The target was an integral membrane protein from Dikarya, a major group of fungi, and the sequence used may be only one domain of it. The site was a largely hydrophobic surface formed by several helices and a loop near the N-terminus.

Target sequence: MSLLPFSVSSQSAAVASAAYFFAAINVGFGINAILRPTNGLSFFEFAPPADPSTRAMVNSLMAIYGVRDIFMGAAMAAAAKFGSPAALGWILISSTGVAIADGLVCYSHGKGQWNHWSHAPLSAAVGLVLLGCLD

Starting binder, an 82-residue minibinder: GPKLSKKEKELLERIKTKQPGMFFSVMAWAGIAMAVIAENGPDDEEETKEVEKMIKDLLKFWNPEMGELFEVLIKILKAAKQ

In silico complex, binder last:
């Protein structure tokens, strides 16, 4: 049995604050991918390509990816402020799926998976609390 | 700041630079755990240590370096409260 020694519910202010923290991190990573695409690539342990034409294409894809990270952060913040715990909880469970999938892509290239798989337990735990599993 | 052993400093710097995603995830665990404990209001230091051990053990099961990093970050956060 792995019950927490303290009571925590879907209405917890600390859990809602966790969602805002995740939102800020997603926005921050998104901005970083747009402004510093080589640094953004390093979160996947991808090296920037040497060919200038290919590098320009990859940088553009990193910017497109970064906008989506910003969108995810904005969606988390909006759900935390204007939505329900259940809506936010399912967004965080979906984010767990993103972390697993991103790690699998990195794993298929031989390294980098733990930058992404490390997020899975946190987003899953917060998401499950928001869904009311400990209510 | 807190007095970290040579191995603890090396672990912290390696994860911060090589695996920043892991670094931020474990820092969030430490911060959120402290916030949840404070919200529930127990002032029992032994109960707080049991929660920290539970989280460390969970993270260690997922990835041993995450459990190790959690212990280092908790040391840092406790020192910052001084």
């Amino acid at each position: 049995m792995s019950l927490l020694p303290f009571s925590v519910s879907s209405q917890s202010a600390a859990v809602a604050s966790a969602a805002y923290f995740f939102a800020a991190i997603n926005v921050g990573f998104g901005i970083n991918a747009i402004l510093r695409p080589t640094n953004g690539l390093s979160f996947f342990e991808f090296a920037p390509p040497a060919d200038p034409s290919t590098r320009a294409m990859v940088n553009s894809l990193m910017a497109i990816y970064g906008v989506r990270d910003i969108f995810m952060g904005a969606a988390m913040a909006a759900a935390a402020k204007f939505g329900s715990p259940a809506a936010l909880g399912w967004i965080l469970i979906s984010s767990t799926g993103v972390a697993i999938a991103d790690g699998l892509v990195c794993y298929s290239h031989g390294k980098g998976q733990w930058n992404h798989w490390s997020h899975a337990p946190l987003s899953a735990a917060v998401g499950l609390v928001l869904l009311g599993c400990l209510d | 700041g807190p007095k970290l052993s040579k191995k603890e400093k090396e672990l912290l710097e390696r994860i911060k630079t090589k695996q920043p995603g892991m670094f931020f995830s474990v820092m969030a665990w430490a911060g959120i755990a402290m916030a949840v404990i404070a919200e529930n209001g127990p002032d029992d230091e032994e109960e707080t240590k049991e929660v920290e051990k539970m989280i460390k053990d969970l993270l260690k099961f997922w990835n041993p370096e995450m459990g190790e990093l959690f212990e280092v970050l908790i040391k840092i956060l406790k020192a910052a409260k001084q």

Nothing here was measured: structures were predicted, and binding outcomes were inferred from them.

In the starting model, the binder's helix 2 ran across the site, from target F43 past S118 and L122 to S12 and F6. Helix 3 lay alongside, reaching from the target's N-terminal loop to its W114 and P121. Each design below was built from, and compared with, the best one so far, called the reference. Replacements always refer to the binder.

## Design 1: E39K

Binder E39, in helix 2, hydrogen-bonded to target S12 and to the backbone of A13 and A14. With lysine in its place, predicted affinity stayed about level with the reference, which remained the starting binder.

K39 made no lasting contact, and neighbouring binder N40 lost its hold on target F6 and S7. Lysine cannot accept hydrogen bonds as a carboxylate does, but those bonds apparently contributed little here.

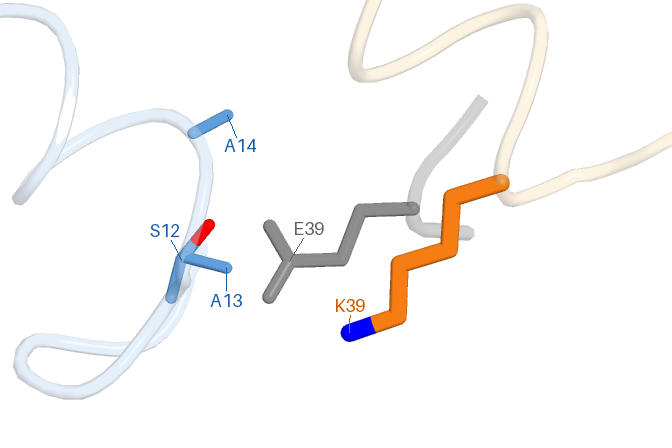
E39K beside target S12, A13 and A14, with the old side chain in gray, the new one in orange and target residues in blue. Here and below, any dashes link polar atoms that lie close in one sampled model; the discussion ignores those that don't recur across predictions.

## Design 2: N40S

Binder N40, in helix 2, rested against target F6 and S7 and hydrogen-bonded to the S7 backbone. The serine variant roughly matched the reference in predicted binding and was not carried forward.

The shorter S40 had no stable contact with the target, suggesting that the binder could do without this link to the loop.

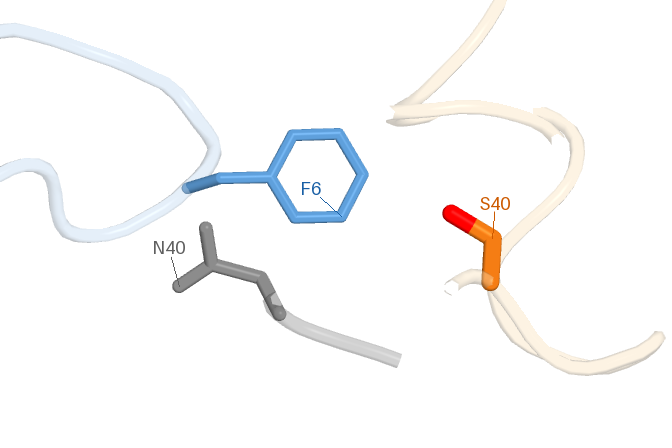
N40S near target F6, with the old binder superimposed on the new pose.

## Design 3: N63L

Binder N63, in the loop after helix 3, lay against target W114. The computed verdict on leucine was worse binding, and the reference stood.

L63 still met W114, but nearby backbone hydrogen bonds shifted. Binder G21 lost its bond to target H119, and binder M22 traded target S118 for N115. Binder S25 also stopped packing against S118. Asparagine adopts loop conformations that leucine disfavors, so the replacement may have disturbed how this region sat.

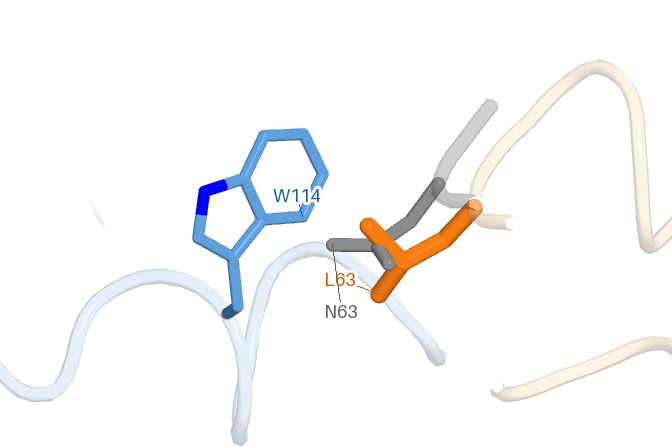
N63L next to target W114.

## Design 4: E39D

This replacement kept the charge but shortened the binder side chain that bonded to target S12, A13 and A14. E39D was predicted to be about neutral for binding and was not kept.

D39 only grazed target A14. Elsewhere, binder A28 gained contact with target L122, while binder S25 lost its packing against S118. Again, the glutamate's hydrogen bonds seemed dispensable.

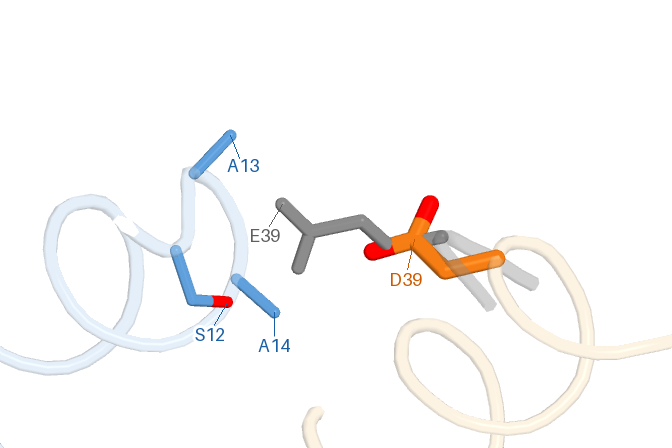
E39D with target S12, A13 and A14.

## Design 5: S25E/A35F

In binder helix 2, S25 sat against target S118 and H119 and hydrogen-bonded to the S118 backbone, while A35 just brushed target A14. The variant was dropped, as it was predicted to bind far worse.

No reliable bound arrangement emerged, so new contacts could not be read. Both replacements put larger side chains on the binding face, and glutamate added a charge that would be costly to bury. Crowding was a plausible cause, but neither replacement could be blamed alone.

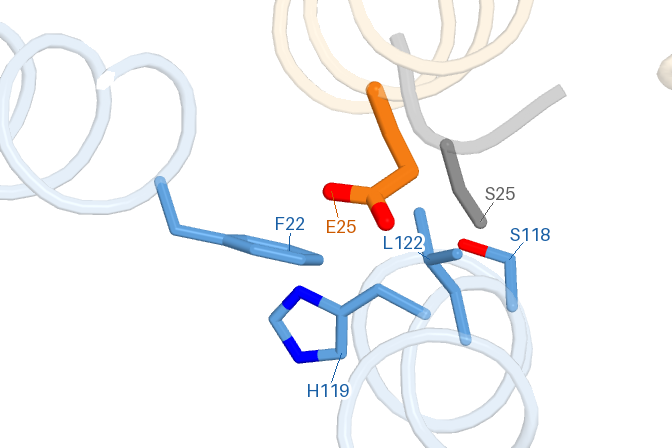
S25E among target F22, S118, H119 and L122.

## Design 6: E39F

Here an aromatic ring replaced the binder glutamate that bonded to target S12, A13 and A14. Modelled affinity remained close to that of the reference, which was retained.

F39 found no steady partner, and binder N40 lost its packing against target S7. A hydrophobic side chain generally helps only when it has a surface to bury against, which this one seemingly lacked.

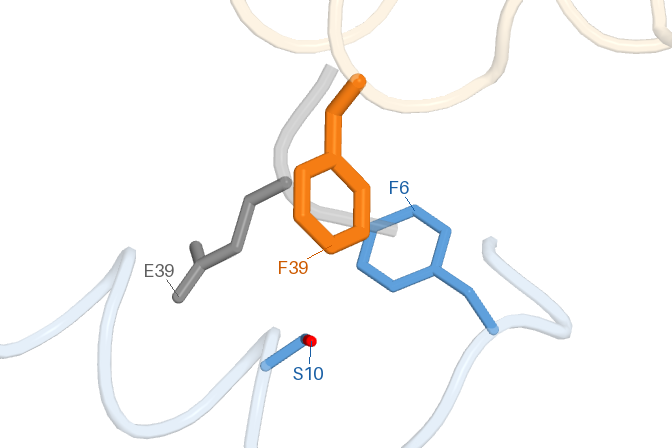
E39F near target F6 and S10, with the old binder overlaid on the new pose.

## Design 7: E47L

Binder E47, in helix 3, leaned on the ring of target F6. The leucine variant outperformed the reference in predicted binding and became the new reference.

L47 touched the same ring. Farther off, binder A28 gained target L122, and binder S25 stopped packing against target S118. Those distant shifts had also accompanied the neutral E39D, so the likelier explanation was local: leucine can cover a phenylalanine without the cost of stripping water from a charge.

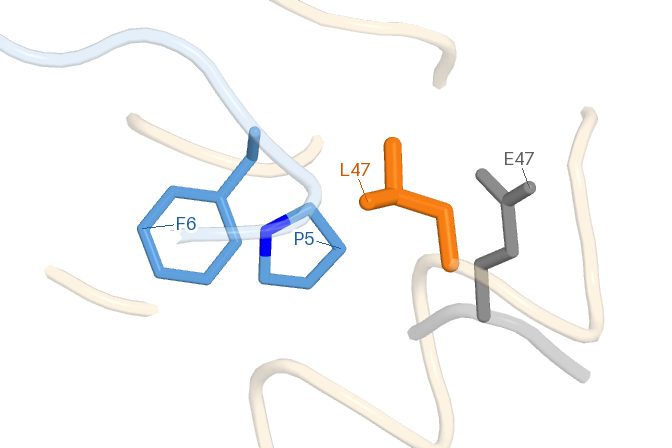
E47L beside target P5 and F6.

## Design 8: N40H

Binder N40 still touched target F6 and S7 and bonded to the S7 backbone. With histidine there, computed binding held about steady, and the reference did not change.

H40 reproduced those interactions, and binder L47 additionally reached target P5. Since serine had lost the contacts with a similar outcome, this position appeared tolerant.

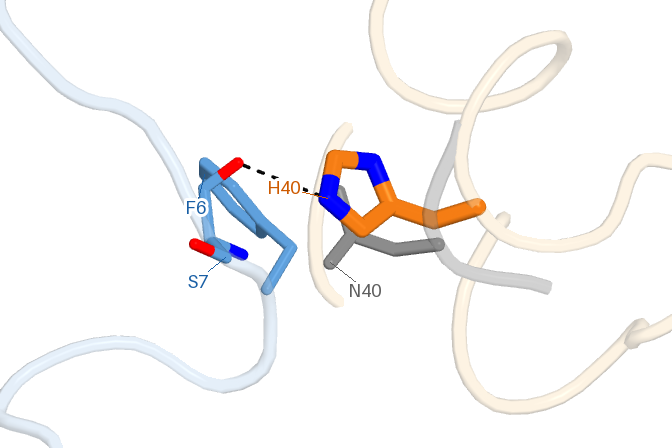
N40H with target F6 and S7.

## Design 9: S25G

Binder S25 hydrogen-bonded to the backbone of target S118, and glycine removed its side chain. S25G was a predicted gain for binding and joined E47L in the reference.

G25 only skimmed target S118 and H119, but its neighbours rearranged. Binder W29 now bonded to the S118 backbone, binder M22 reached target W114, and binder F24 exchanged target F29 for F43. The backbone bond from M22 to S118 was lost, as was the contact of binder A28 with target L122.

Glycine usually destabilizes a helix, but here it may have let helix 2 settle closer to the target. A tight space would also fit the S25E/A35F result.

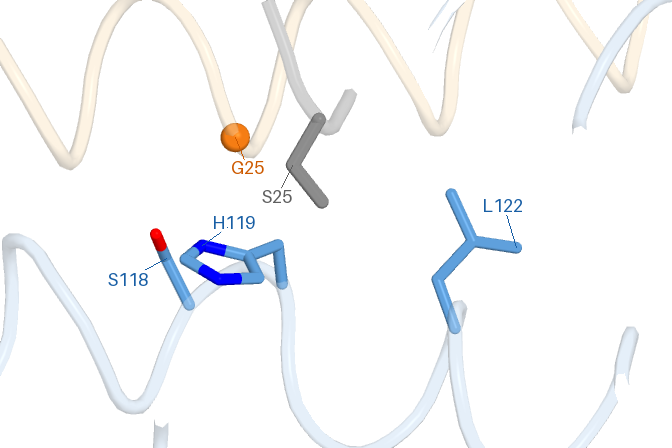
S25G opposite target S118, H119 and L122.

## Design 10: E39R

In this reference, binder E39 lay against target S12 and A13 and bonded to the backbone of A13 and A14. The arginine variant was set aside, with weaker predicted binding.

R39 touched only A14. Binder N40 lost its bond to target S7, and binder A35 and F24 parted from target A14 and I25, respectively. New contacts by binder G21, L47 and M54 did not compensate. Since lysine had been tolerated earlier, charge alone was an unlikely explanation; arginine's shape or the changed reference may have mattered.

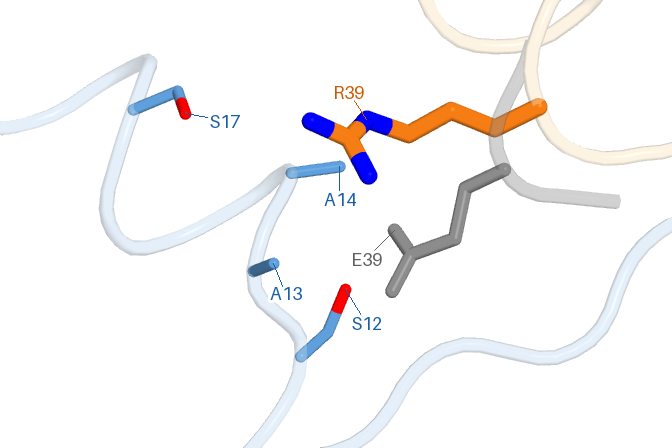
E39R near target S12, A13, A14 and S17.

## Design 11: I32M/M66R

Binder I32, in helix 2, touched target A18 and L122, while binder M66, in helix 4, touched target W114 and S118. The variant's predicted affinity sank far below the reference, and neither replacement was kept.

M32 met target A14 and L122, and R66 kept the methionine's partners. However, binder W62 lost both its bond to the target W117 backbone and its contact with P121, and binder M22 left target S118. A charge at position 66 may have unsettled this cluster, though its effect could not be separated from that of I32M.

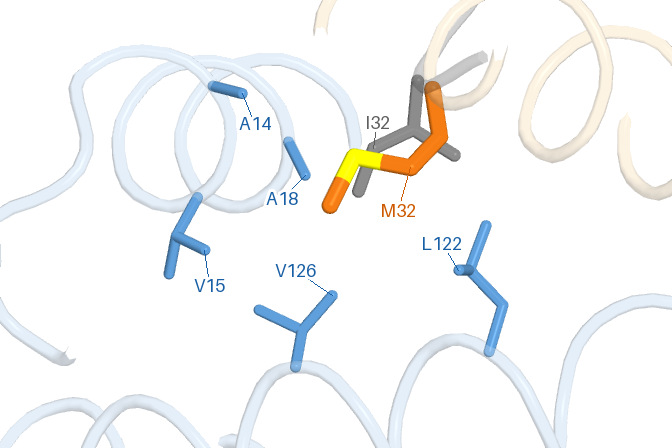
I32M among target A14, V15, A18, L122 and V126.

## Design 12: P20K/F24P

Near the start of binder helix 2, P20 contacted target F43, and F24 contacted target I25 and F43. This pair underperformed the reference by a wide margin in predicted binding and was discarded.

K20 hydrogen-bonded to target N39 and S42 and, through its backbone, to N115, while still touching F43. P24 made only glancing contact with target F21, I25 and F29, and binder M22 lost its packing against target W114 and S118. Proline suits the start of a helix but tends to distort it farther in. That, with the missing aromatic ring, may have outweighed the new bonds, although neither replacement was tested alone.

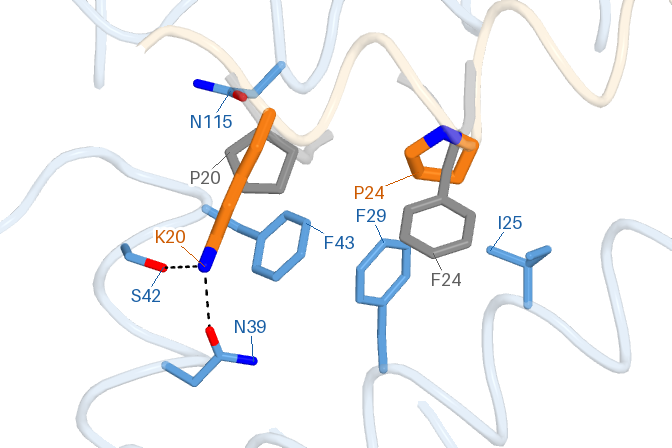
P20K/F24P with target I25, F29, N39, S42, F43 and N115.

## Design 13: E50Q

Binder E50, in helix 3, rested on target P5. The computed verdict on glutamine was essentially unchanged binding, so the reference stayed.

Q50 kept that contact, and binder F24 picked up target F29. The negative charge apparently mattered little here.

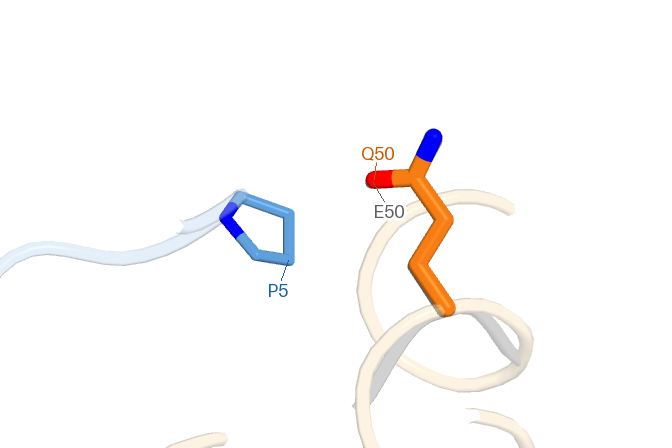
E50Q beside target P5.

## Design 14: A28T

Binder A28, midway along helix 2, faced target F21. A28T was a predicted loss for binding and was not adopted.

T28 touched target F21, F22 and L122, while binder F24 shifted from target I25 to F29. More contacts did not mean a better fit. Threonine's branched side chain is less comfortable in a helix, and its hydroxyl probably suited these nonpolar neighbours poorly.

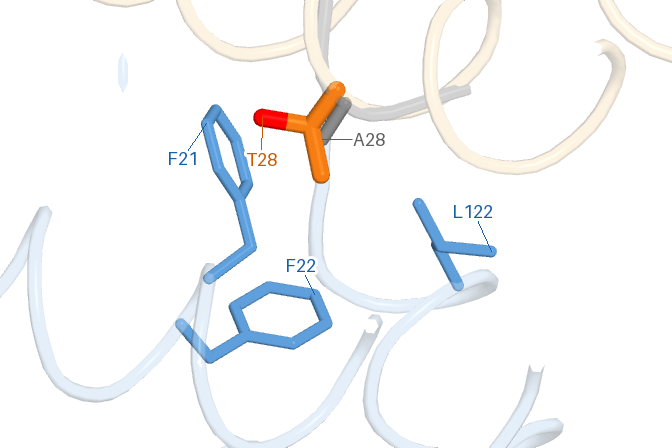
A28T among target F21, F22 and L122.

## Design 15: F24M

Binder F24 lay against target I25 and F43. The methionine variant brought no clear gain or loss in predicted binding, and phenylalanine was retained.

M24 kept both partners. Binder G21 added a backbone bond to target S118, and binder M54 reached target L4. A flexible hydrophobic side chain seemed able to stand in for the ring.

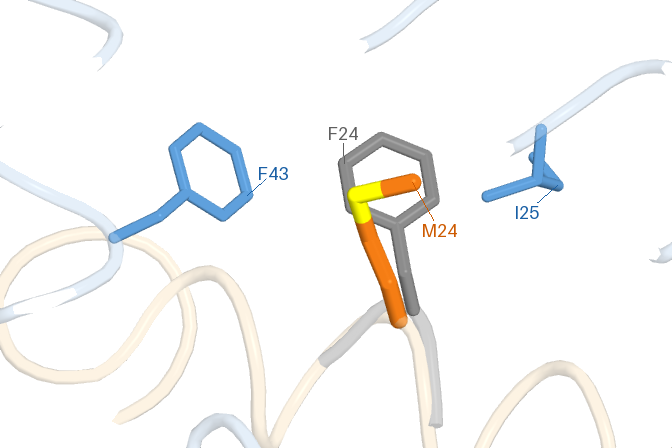
F24M next to target I25 and F43.

## Design 16: E39D

Aspartate was tried again, now alongside S25G/E47L, where binder E39 touched target S12 and A13 and bonded to the A13 and A14 backbone. Expected affinity stayed about level with the reference, which kept its glutamate.

This time D39 preserved the backbone bonds and rested against A14. Aspartate had thus been neutral both with and without those bonds, again suggesting that they counted for little.

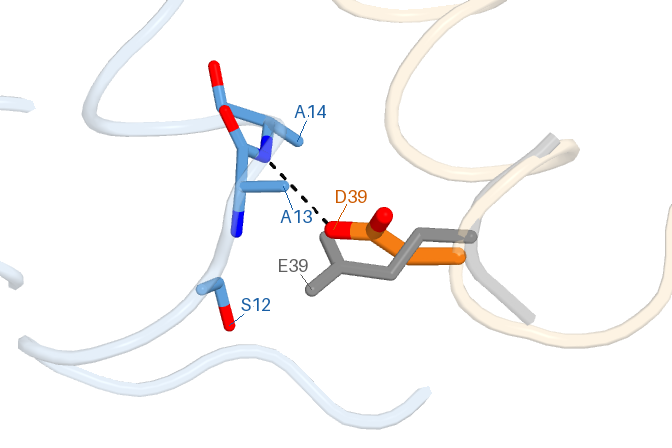
E39D alongside target S12, A13 and A14.

## Design 17: I32F/L58F

Binder I32 contacted target A18 and L122, whereas binder L58, in helix 3, had no persistent target contact. The pair surpassed the reference in predicted binding, and both replacements were carried forward.

F32 lay against target A14 and L122, and F58 reached target P121. Binder F24, A28 and M54 also gained target F29, F22 and L4, respectively. The larger rings probably filled space along the hydrophobic face, though the share due to each was unknown.

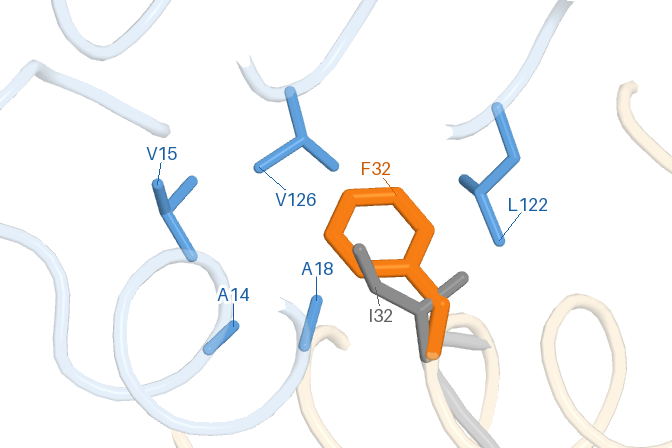
I32F among target A14, V15, A18, L122 and V126.

## Design 18: W29H/W62M

Binder W29 touched target P121 and L122 and bonded to the S118 backbone. Binder W62, in helix 3, touched target W114 and P121 and bonded to the W117 backbone. Modelled binding worsened when both were replaced, and the reference held.

H29 kept only L122, while M62 still met W114 and P121. Both hydrogen bonds disappeared, and binder M22 lost contact with target S118. Tryptophan combines a broad nonpolar surface with a hydrogen-bond donor, a combination that probably mattered in at least one of these positions.

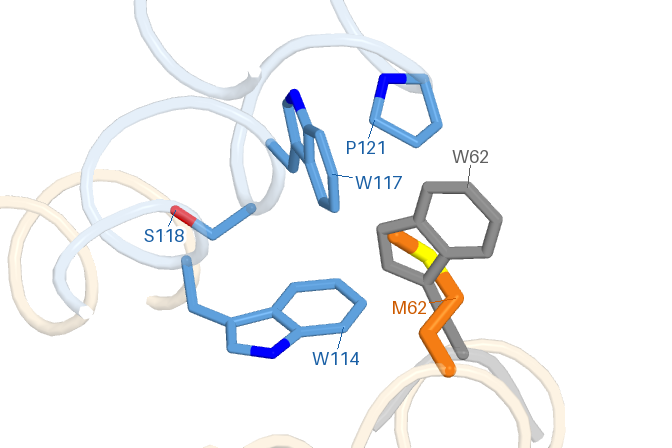
W62M with target W114, W117, S118 and P121.

## The best design and its lessons

The best overall was design 17, which carried S25G/I32F/E47L/L58F. It ranked far above the starting binder in predicted binding, and its interface was modelled with confidence.

Final sequence: GPKLSKKEKELLERIKTKQPGMFFGVMAWAGFAMAVIAENGPDDEELTKEVEKMIKDFLKFWNPEMGELFEVLIKILKAAKQ

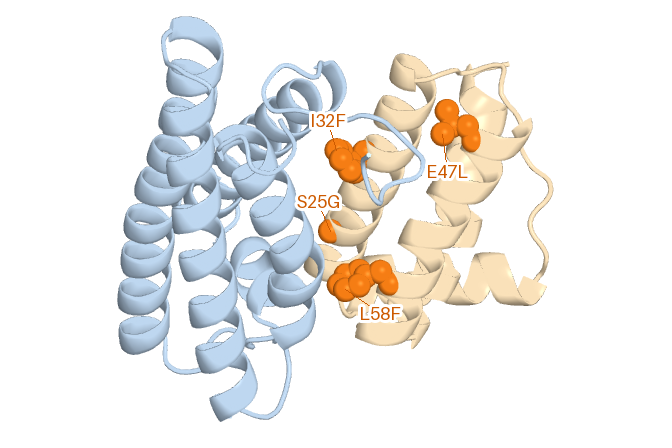
The whole final complex, with the target in pale blue, the binder in pale orange and side chains that differ from the start as orange spheres.

The predictions favored a close-fitting hydrophobic face. On the binder, that meant leucine at 47 against target F6, and phenylalanines at 32 and 58, tested only together, against target A14, L122 and P121. They also favored keeping the binder's W29 and W62 as a pair, bonded to the target backbone at S118 and W117. Small residues did best where helix 2 approached the target: glycine at binder position 25 and alanine at 28. Binder position 24 accepted either phenylalanine or methionine, and asparagine was preferred to leucine at 63.

The polar binder positions 39, 40 and 50 tolerated most replacements tried but offered no gain. The predictions argued against arginine at 39, threonine at 28 and leucine at 63. With less certainty, because each came in a pair, they also argued against bulk at 25 or 35, proline at 24 and a positive charge at 66.